Q: How does a binder hold a surface where charged side chains, a polar loop and the greasy flank of a helix lie side by side? That is the problem posed by this site on the cyclin-dependent kinases regulatory subunit from Basidiomycota, and the binder is a nanobody.

The target: MSKEEAPNEPTYEDYVERIQYSDKYNDDEWEYRHVILPKKMLKLLPEDYFDPAEPGVLRILSVEEWRQLGITQSMGWEHYEVHAPEPHILLFRREKDFLEKYQALVEAQHKQAEASAPAHAQTNGNK

The starting nanobody: QVQLQESGGGLVQAGGSLRLSCTTSGRTSSLKAVSWFRQAPGEEREFVGAILVISGSTYYADSVKGRFTISRDNAKNTFYLQMNSLKTEDTAVYYCAASRYPDDIDYEAFYAYWGQGTQVTVSS

Here is the predicted structure of the unmutated complex.
Amino acid sequence: MSKEEAPNEPTYEDYVERIQYSDKYNDDEWEYRHVILPKKMLKLLPEDYFDPAEPGVLRILSVEEWRQLGITQSMGWEHYEVHAPEPHILLFRREKDFLEKYQALVEAQHKQAEASAPAHAQTNGNK
Amino acid sequence: QVQLQESGGGLVQAGGSLRLSCTTSGRTSSLKAVSWFRQAPGEEREFVGAILVISGSTYYADSVKGRFTISRDNAKNTFYLQMNSLKTEDTAVYYCAASRYPDDIDYEAFYAYWGQGTQVTVSS
């Protein structure tokens, strides 16, 4: 959102830069992290991101939705729980072995690509 | 559709300095991190350091902290690795790589785009 009429007001991009990302924490099954939005940013979000039964409280957002609002984090994270007492805090989790499974998938895809490549293309290596 | 090209590798004496460049081209608007990795003969490729494209924040492997610095030239889509106080252990092929994600920056599999590498040799 680019606005020129309100001096001294933060732009949407200013709010995105203020998003705070916690360190990761975990249990035996999951990695967790929480993401803290600036409270005023909530007023700028689409109304359908909110729980219609609880004013001012976000519903569970899809990966596309929370990426679109400006949260930037890698693959595998899901918004899994709403924190109603502090609605500007989003709770995320990812399977603890996600990166290991993802590495195995990437290696399997590279092996499939090498097997399907034309013979002369295969001489360019295996990066 | 993103291309990376390293340059600036070569032979340098221990204690010396060298600056590597990584020039990015193509559809670079989706990139969130640019990183350097290195691979010595017979060893696994290892993370050296990264810069976040938007914030400019930098991160380094412990083995290079205080000696290596990453920076960028926004006008030319070029990222630099300044290597000071070089040691023979820094001898490796150095690769630049780019990711669409700004986290897990030391995790090689999240880097979709890779350069071909440039050799750095540190002689005693």
């Amino acid at each position: 959102m680019s606005k020129e009429e309100a001096p001294n007001e933060p732009t949407y991009e200013d709010y995105v830069e203020r998003i705070q990302y916690s360190d990761k924490y975990n249990d035996d099954e999951w990695e967790y992290r929480h993401v803290i939005l600036p409270k005023k940013m909530l007023k700028l979000l689409p109304e359908d991101y909110f729980d219609p039964a609880e004013p001012g409280v976000l519903r569970i957002l899809s990966v596309e939705e929370w990426r679109q609002l400006g949260i930037t984090q890698s693959m595998g994270w899901e918004h899994y729980e709403v924190h109603a007492p502090e609605p500007h805090i989003l709770l995320f989790r990812r399977e603890k072995d996600f990166l290991e499974k993802y590495q195995a998938l990437v290696e399997a895809q590279h092996k499939q690509a090498e097997a399907s490549a034309p013979a002369h293309a295969q001489t360019n290596g295996n990066k | 559709q993103v291309q990376l090209q390293e340059s600036g590798g070569g032979l340098v004496q221990a204690g010396g300095s060298l600056r590597l460049s990584c020039t990015t081209s193509g559809r670079t608007s989706s990139l969130k991190a640019v990183s350097w990795f290195r691979q010595a003969p017979g060893e696994e490729r290892e993370f050296v350091g990264a810069i976040l494209v938007i914030s400019g924040s930098t991160y380094y492997a412990d083995s290079v902290k205080g000696r290596f610095t990453i920076s960028r030239d926004n006008a030319k889509n070029t990222f630099y690795l300044q290597m000071n106080s070089l040691k023979t252990e820094d001898t490796a092929v150095y690769y630049c790589a780019a990711s669409r994600y700004p986290d897990d920056i030391d995790y090689e599999a999240f880097y979709a785009y890779w350069g071909q590498g440039t050799q750095v040799t540190v002689s005693s």

A: Polar groups need partners to replace the water they shed, and greasy ones need a close fit. The structures and binding outcomes here are all computed, not measured. Numbering runs sequentially along each chain, with no antibody scheme, and each trial edits the incumbent, the best nanobody so far.

Q: Which direction does binding move with aspartate 103 to serine?

A: Sharply downward, in the prediction. Asp103 sits in CDR3, the nanobody's third binding loop. It forms a salt bridge with target Arg33, rests against Gln73 and Ser74, and hydrogen-bonds to both the backbone and side chain of Ser74. The variant gets no reliable placement, plausibly because serine lacks the charge and reach for that network. The start remains the incumbent.

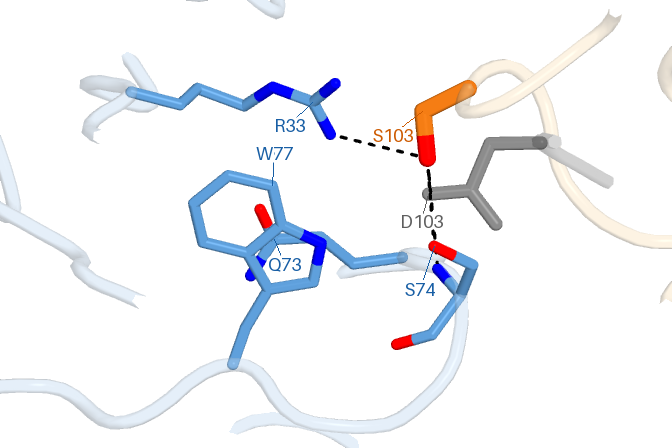
Aspartate 103 to serine, with the old side chain gray, the new one orange, and target Arg33, Gln73, Ser74 and Trp77 blue. In every panel, a dashed line is a polar contact in that particular model; some don't hold up in repeat predictions, and the text doesn't count them.

Q: Do lysine 32 to arginine and alanine 109 to isoleucine together make a better or a worse binder?

A: A better predicted binder, and the new incumbent. In CDR1, Lys32 has no steady contact, while arginine grazes target Val16 and Thr72. In CDR3, isoleucine keeps alanine's contact with target Tyr102 and also reaches Gln103 on the same helix. Other contacts come and go around them. Fuller coverage of the helix may help, but neither edit can be credited alone.

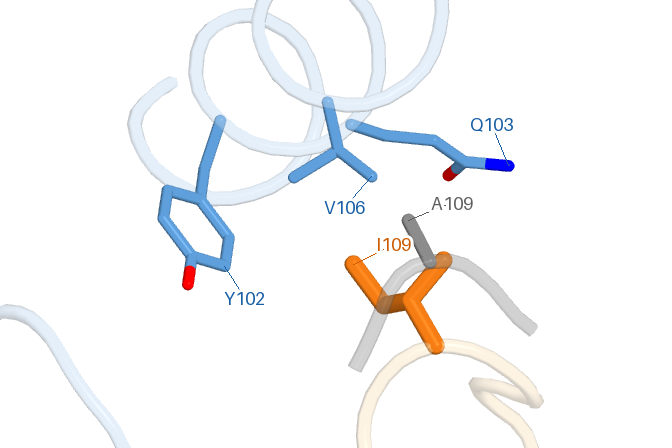
Alanine 109 to isoleucine, beside target Tyr102, Gln103 and Val106.

Q: Does isoleucine 109 to threonine improve binding, or is it a liability?

A: It improves predicted binding and is carried forward. Threonine stays against target Tyr102 but gives up the packing with Gln103. Elsewhere, binder Arg32 settles onto target Thr72 and binder Tyr107 regains a hydrogen bond to the backbone of target Leu99, though some other contacts lapse. A smaller, partly polar side chain may let the loop sit more comfortably along the helix.

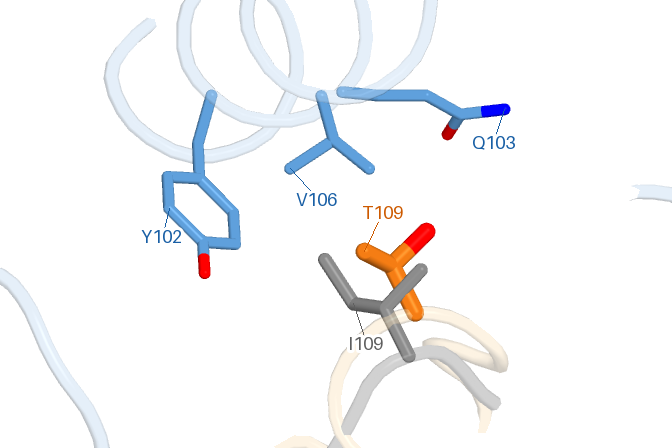
Isoleucine 109 to threonine, beside target Tyr102, Gln103 and Val106.

Q: Which way does binding move with tyrosine 107 to isoleucine?

A: Downward, as modelled, so the incumbent stays. This CDR3 tyrosine lies against target Leu99 and Tyr102 and hydrogen-bonds to the helix backbone at Leu99 and Gln103. Isoleucine keeps only the packing with Leu99. It supplies grease, but the broad ring and its hydroxyl seem to be missed.

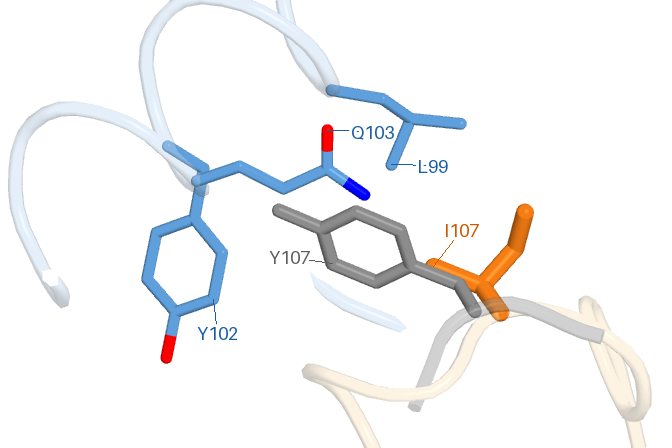
Tyrosine 107 to isoleucine, with target Leu99, Tyr102 and Gln103.

Q: Does tyrosine 107 to proline give a better or a worse binder?

A: A far worse one, by prediction. In place of tyrosine's packing and hydrogen bonds along the target helix, there is no dependable bound arrangement to inspect. Proline removes the aromatic ring and restricts the backbone, and either could unsettle the loop.

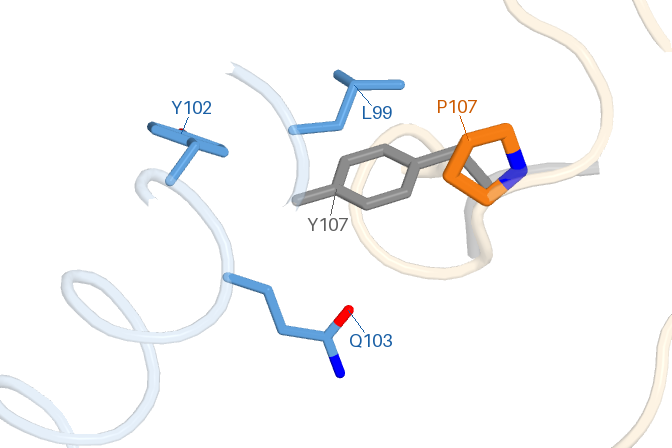
Tyrosine 107 to proline, laid onto the earlier design's pose beside target Leu99, Tyr102 and Gln103.

Q: Is tyrosine 107 to threonine an improvement or a liability?

A: A large predicted liability. Threonine only brushes target Leu99, with none of tyrosine's hydrogen bonds, and binder Arg32 loses its packing against target Thr72. A hydroxyl alone is apparently insufficient on so short a side chain.

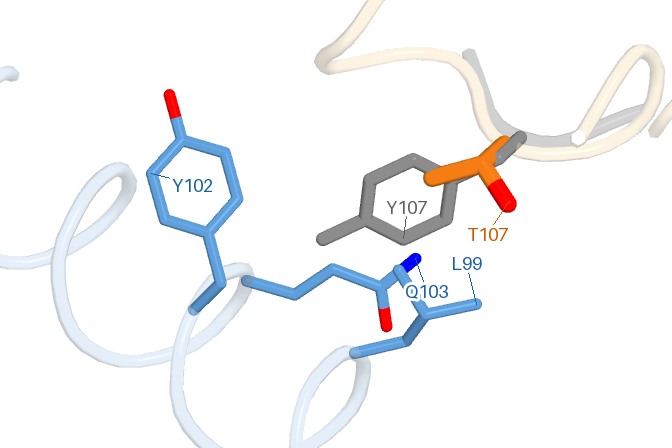
Tyrosine 107 to threonine, with target Leu99, Tyr102 and Gln103.

Q: Where does binding go with proline 102 to isoleucine?

A: Upward, in the prediction, and this becomes the incumbent. The CDR3 proline rests against target Thr72. Isoleucine instead leans on target Tyr21 and makes a backbone-to-backbone hydrogen bond with Thr72. Replacing proline frees the backbone and supplies an amide hydrogen, which may permit that pairing. Binder Ile54 also meets target Glu17, while binder Asp103 and Tyr107 gain hydrogen bonds to target Trp77 and Gln103, respectively.

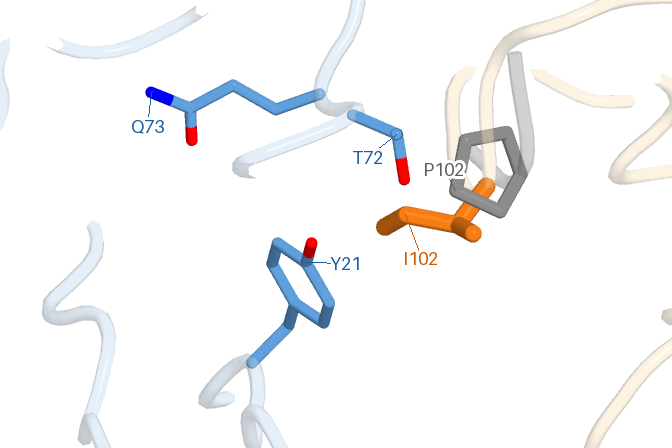
Proline 102 to isoleucine, with target Tyr21, Thr72 and Gln73.

Q: Is the binder better or worse with arginine 32 to glutamine plus phenylalanine 110 to methionine?

A: Much worse, as computed, so neither is kept. Glutamine preserves arginine's contact with target Thr72. In CDR3, Phe110 spans target Ser74, Met75, Leu99 and Tyr102, linking loop and helix, whereas methionine reaches only Met75 and Tyr102. Binder Tyr107 and Thr109 also lose their hydrogen bonds to the helix. The missing ring is a plausible cause, but the paired edits leave that unproven.

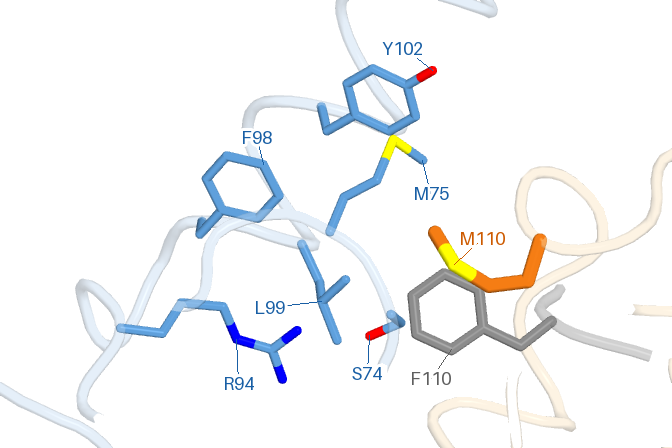
Phenylalanine 110 to methionine, among target Ser74, Met75, Leu99 and Tyr102.

Q: Does tyrosine 101 to asparagine help binding or harm it?

A: It is predicted to harm it severely. Tyr101, in CDR3, lies against Gln73 and Ser74 of the target loop, and the variant cannot be placed with confidence. A small amide probably cannot cover the surface that the flat ring does.

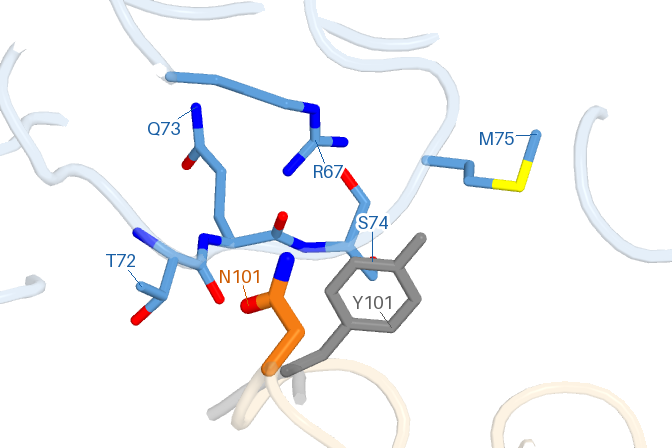
Tyrosine 101 to asparagine, laid onto the earlier design's pose near target Gln73, Ser74 and Met75.

Q: Which direction does binding take with tyrosine 107 to glutamine?

A: Steeply downward, as modelled. Glutamine still touches target Leu99, but loses tyrosine's hydrogen bonds and its contact with target Tyr102. The nanobody shifts, and its Thr109 no longer bonds to target Gln103. A flexible polar chain seems a poor substitute for a rigid ring.

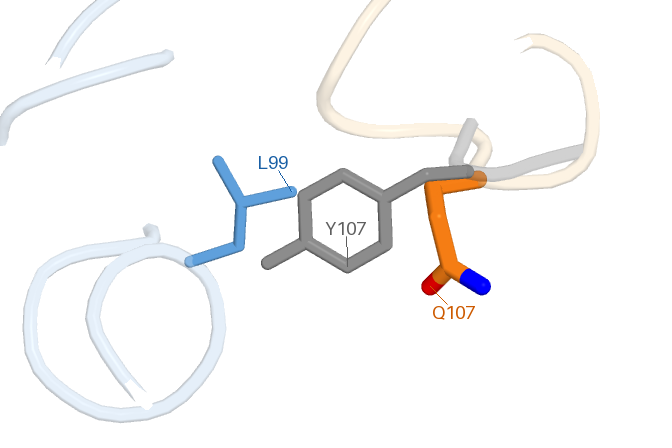
Tyrosine 107 to glutamine near target Leu99, with the old binder laid onto the new pose.

Q: Would tyrosine 101 to proline make a better or a worse binder?

A: A far worse one is expected. The ring that covers target Gln73 and Ser74 is gone, and no trustworthy complex emerges. Proline may distort the loop, but asparagine also fares badly here, so lost packing is the simpler shared explanation.

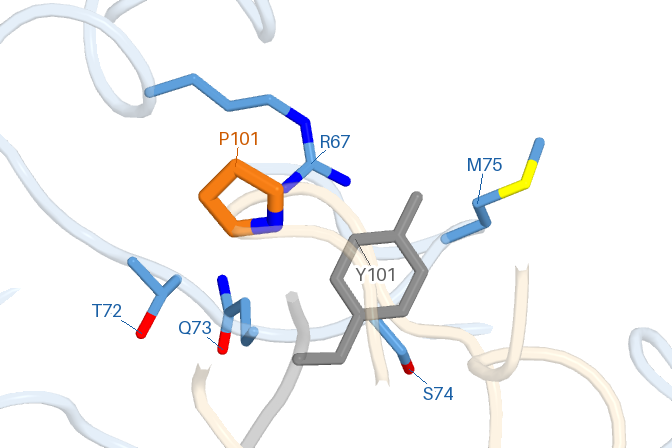
Tyrosine 101 to proline, laid onto the earlier design's pose near target Gln73, Ser74 and Met75.

Q: Does tyrosine 107 to leucine improve binding, or is it a liability?

A: It's a serious predicted liability. Leucine cannot supply tyrosine's side-chain hydrogen bonding to the target helix, and the variant finds no convincing placement. The contacts don't explain why isoleucine, on an earlier incumbent, stays seated when leucine does not.

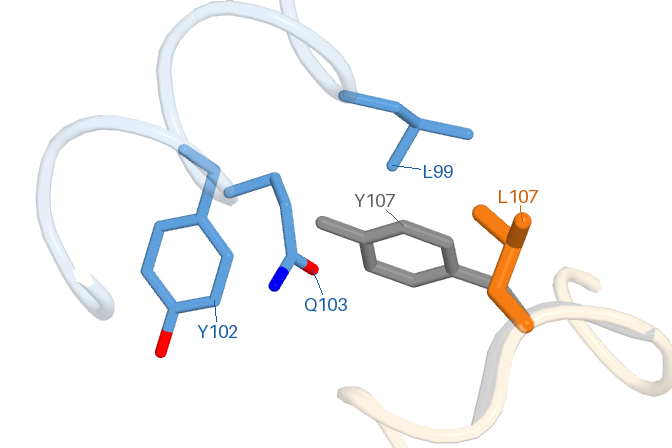
Tyrosine 107 to leucine, laid onto the earlier design's pose beside target Leu99, Tyr102 and Gln103.

Q: How does binding move with aspartate 104 to glutamine?

A: Far downward, by prediction. Asp104, in CDR3, forms salt bridges with target Lys24 and Arg94 and a hydrogen bond with Ser74. With the longer, neutral glutamine, the bound position is uncertain. Those positive side chains probably need a negative partner.

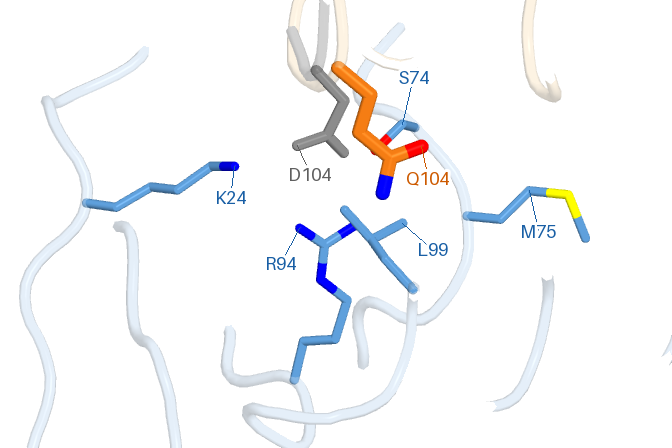
Aspartate 104 to glutamine, laid onto the earlier design's pose among target Lys24, Ser74 and Arg94.

Q: Do aspartate 104 to asparagine and threonine 109 to valine leave a better or a worse binder?

A: A much worse predicted binder. Asparagine hydrogen-bonds to target Ser74 and Arg94, but the salt bridges vanish. Valine touches target Tyr102 and Val106 but lacks threonine's bond to Gln103, and binder Tyr107 loses its hydrogen bonds too. Both edits roughly preserve shape, which suggests that charge or polarity matters, though their effects cannot be separated.

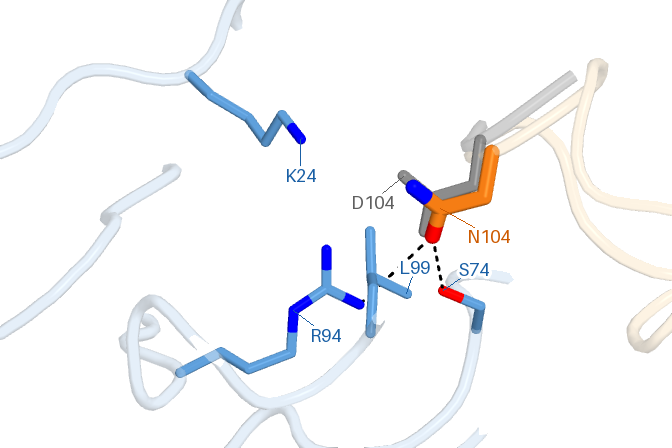
Aspartate 104 to asparagine, with target Lys24, Ser74, Arg94 and Leu99.

Q: Is tyrosine 101 to asparagine with aspartate 104 to threonine a gain or a liability?

A: A major liability, as computed. The pair removes both the ring against target Gln73 and Ser74 and the charge facing target Lys24 and Arg94, leaving no reliable complex. The asparagine edit is already very damaging alone, so this says little about threonine.

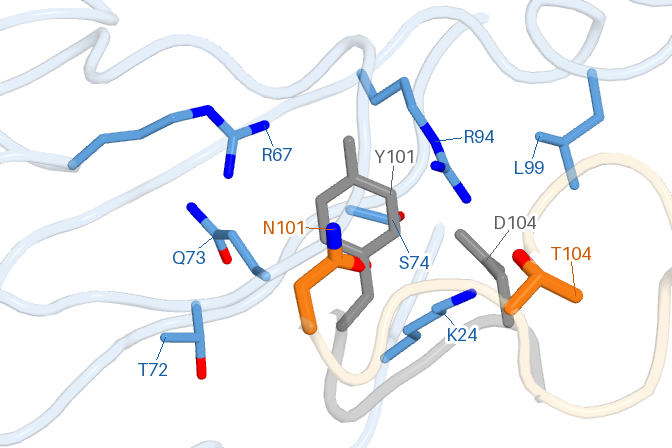
Tyrosine 101 to asparagine and aspartate 104 to threonine, laid onto the earlier design's pose near target Lys24, Gln73, Ser74 and Arg94.

Q: Which way does tyrosine 101 to glutamine move binding?

A: Strongly downward, in the prediction. Tyrosine's packing against target Gln73 and Ser74 again gives way to an uncertain placement. A longer amide apparently does not replace the ring either.

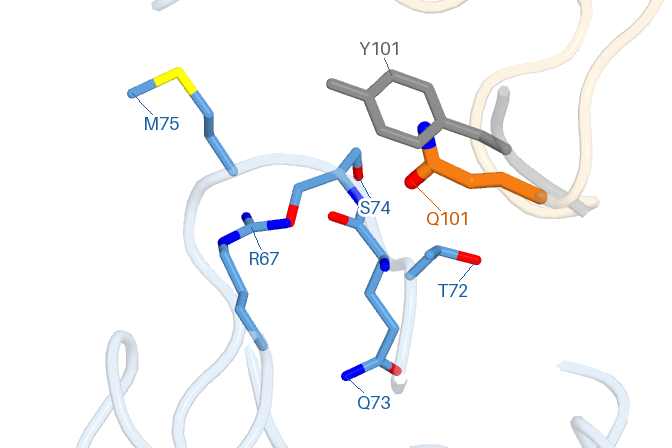
Tyrosine 101 to glutamine, near target Arg67, Gln73 and Ser74.

Q: Is the binder better or worse with tyrosine 101 to histidine and phenylalanine 110 to valine?

A: Far worse, as modelled. Histidine keeps the packing against target Gln73 and Ser74 and adds a hydrogen bond to the Gln73 backbone. Valine merely skims target Ser74 and Met75, losing phenylalanine's reach to the helix, and binder Tyr107 loses its hydrogen bonds there. The contacts point toward valine, but neither edit is tested alone.

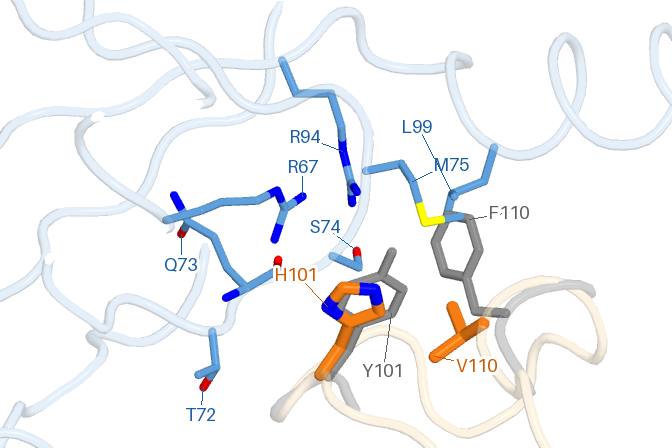
Tyrosine 101 to histidine and phenylalanine 110 to valine, with target Gln73, Ser74, Met75 and Leu99.

Q: Does aspartate 103 to threonine improve binding, or is it a liability?

A: It's a large predicted liability. Threonine keeps the hydrogen bonds to target Ser74 and touches Tyr21, Arg33 and Gln73, but loses the salt bridge to Arg33 and the bond to Trp77. Extra packing elsewhere does not compensate. Taken with serine's result, this suggests that the position needs its negative charge.

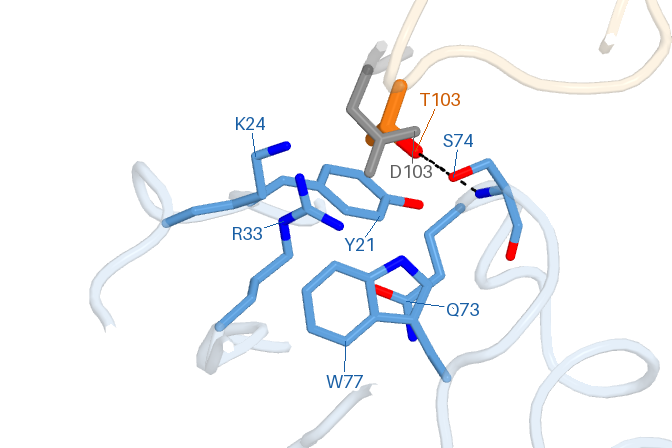
Aspartate 103 to threonine, among target Tyr21, Arg33, Gln73, Ser74 and Trp77.

Q: Which design ranks highest overall?

A: The incumbent carrying lysine 32 to arginine, proline 102 to isoleucine and alanine 109 to threonine, which is predicted to bind far better than the start and has a confidently modelled interface.

Its sequence: QVQLQESGGGLVQAGGSLRLSCTTSGRTSSLRAVSWFRQAPGEEREFVGAILVISGSTYYADSVKGRFTISRDNAKNTFYLQMNSLKTEDTAVYYCAASRYIDDIDYETFYAYWGQGTQVTVSS

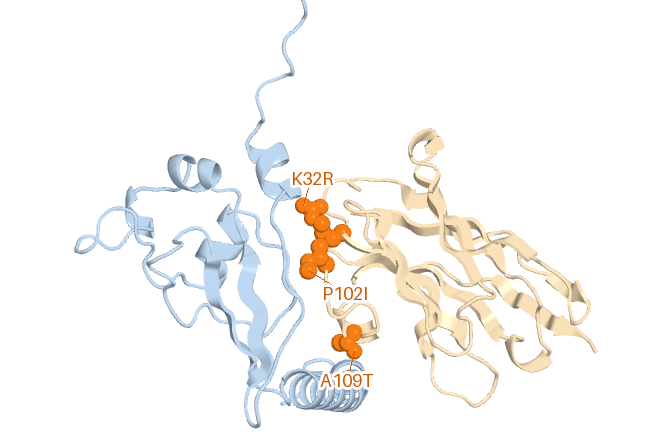
The whole final complex, with the target pale blue, the binder pale orange and the side chains that differ from the start as orange spheres.

Q: What does this target want from a binder?

A: The predictions favor an interface carried by CDR3, combining acids with aromatic rings. Binder Asp103 pairs with target Arg33, and binder Asp104 with target Lys24 and Arg94. Among the binder's rings, Tyr101 covers the target loop, Tyr107 packs and hydrogen-bonds along the helix, and Phe110 links the two, although the evidence for Phe110 comes only from paired edits.

Around that core, they favor isoleucine over proline at binder position 102, offering packing and a backbone hydrogen bond, and small, polar threonine over isoleucine at 109. Binder Arg32 and Ile54 add contacts whose separate worth is untested. The predictions weigh against neutralizing either aspartate or trading the rings for nonaromatic side chains, even when the replacement keeps some of the contacts.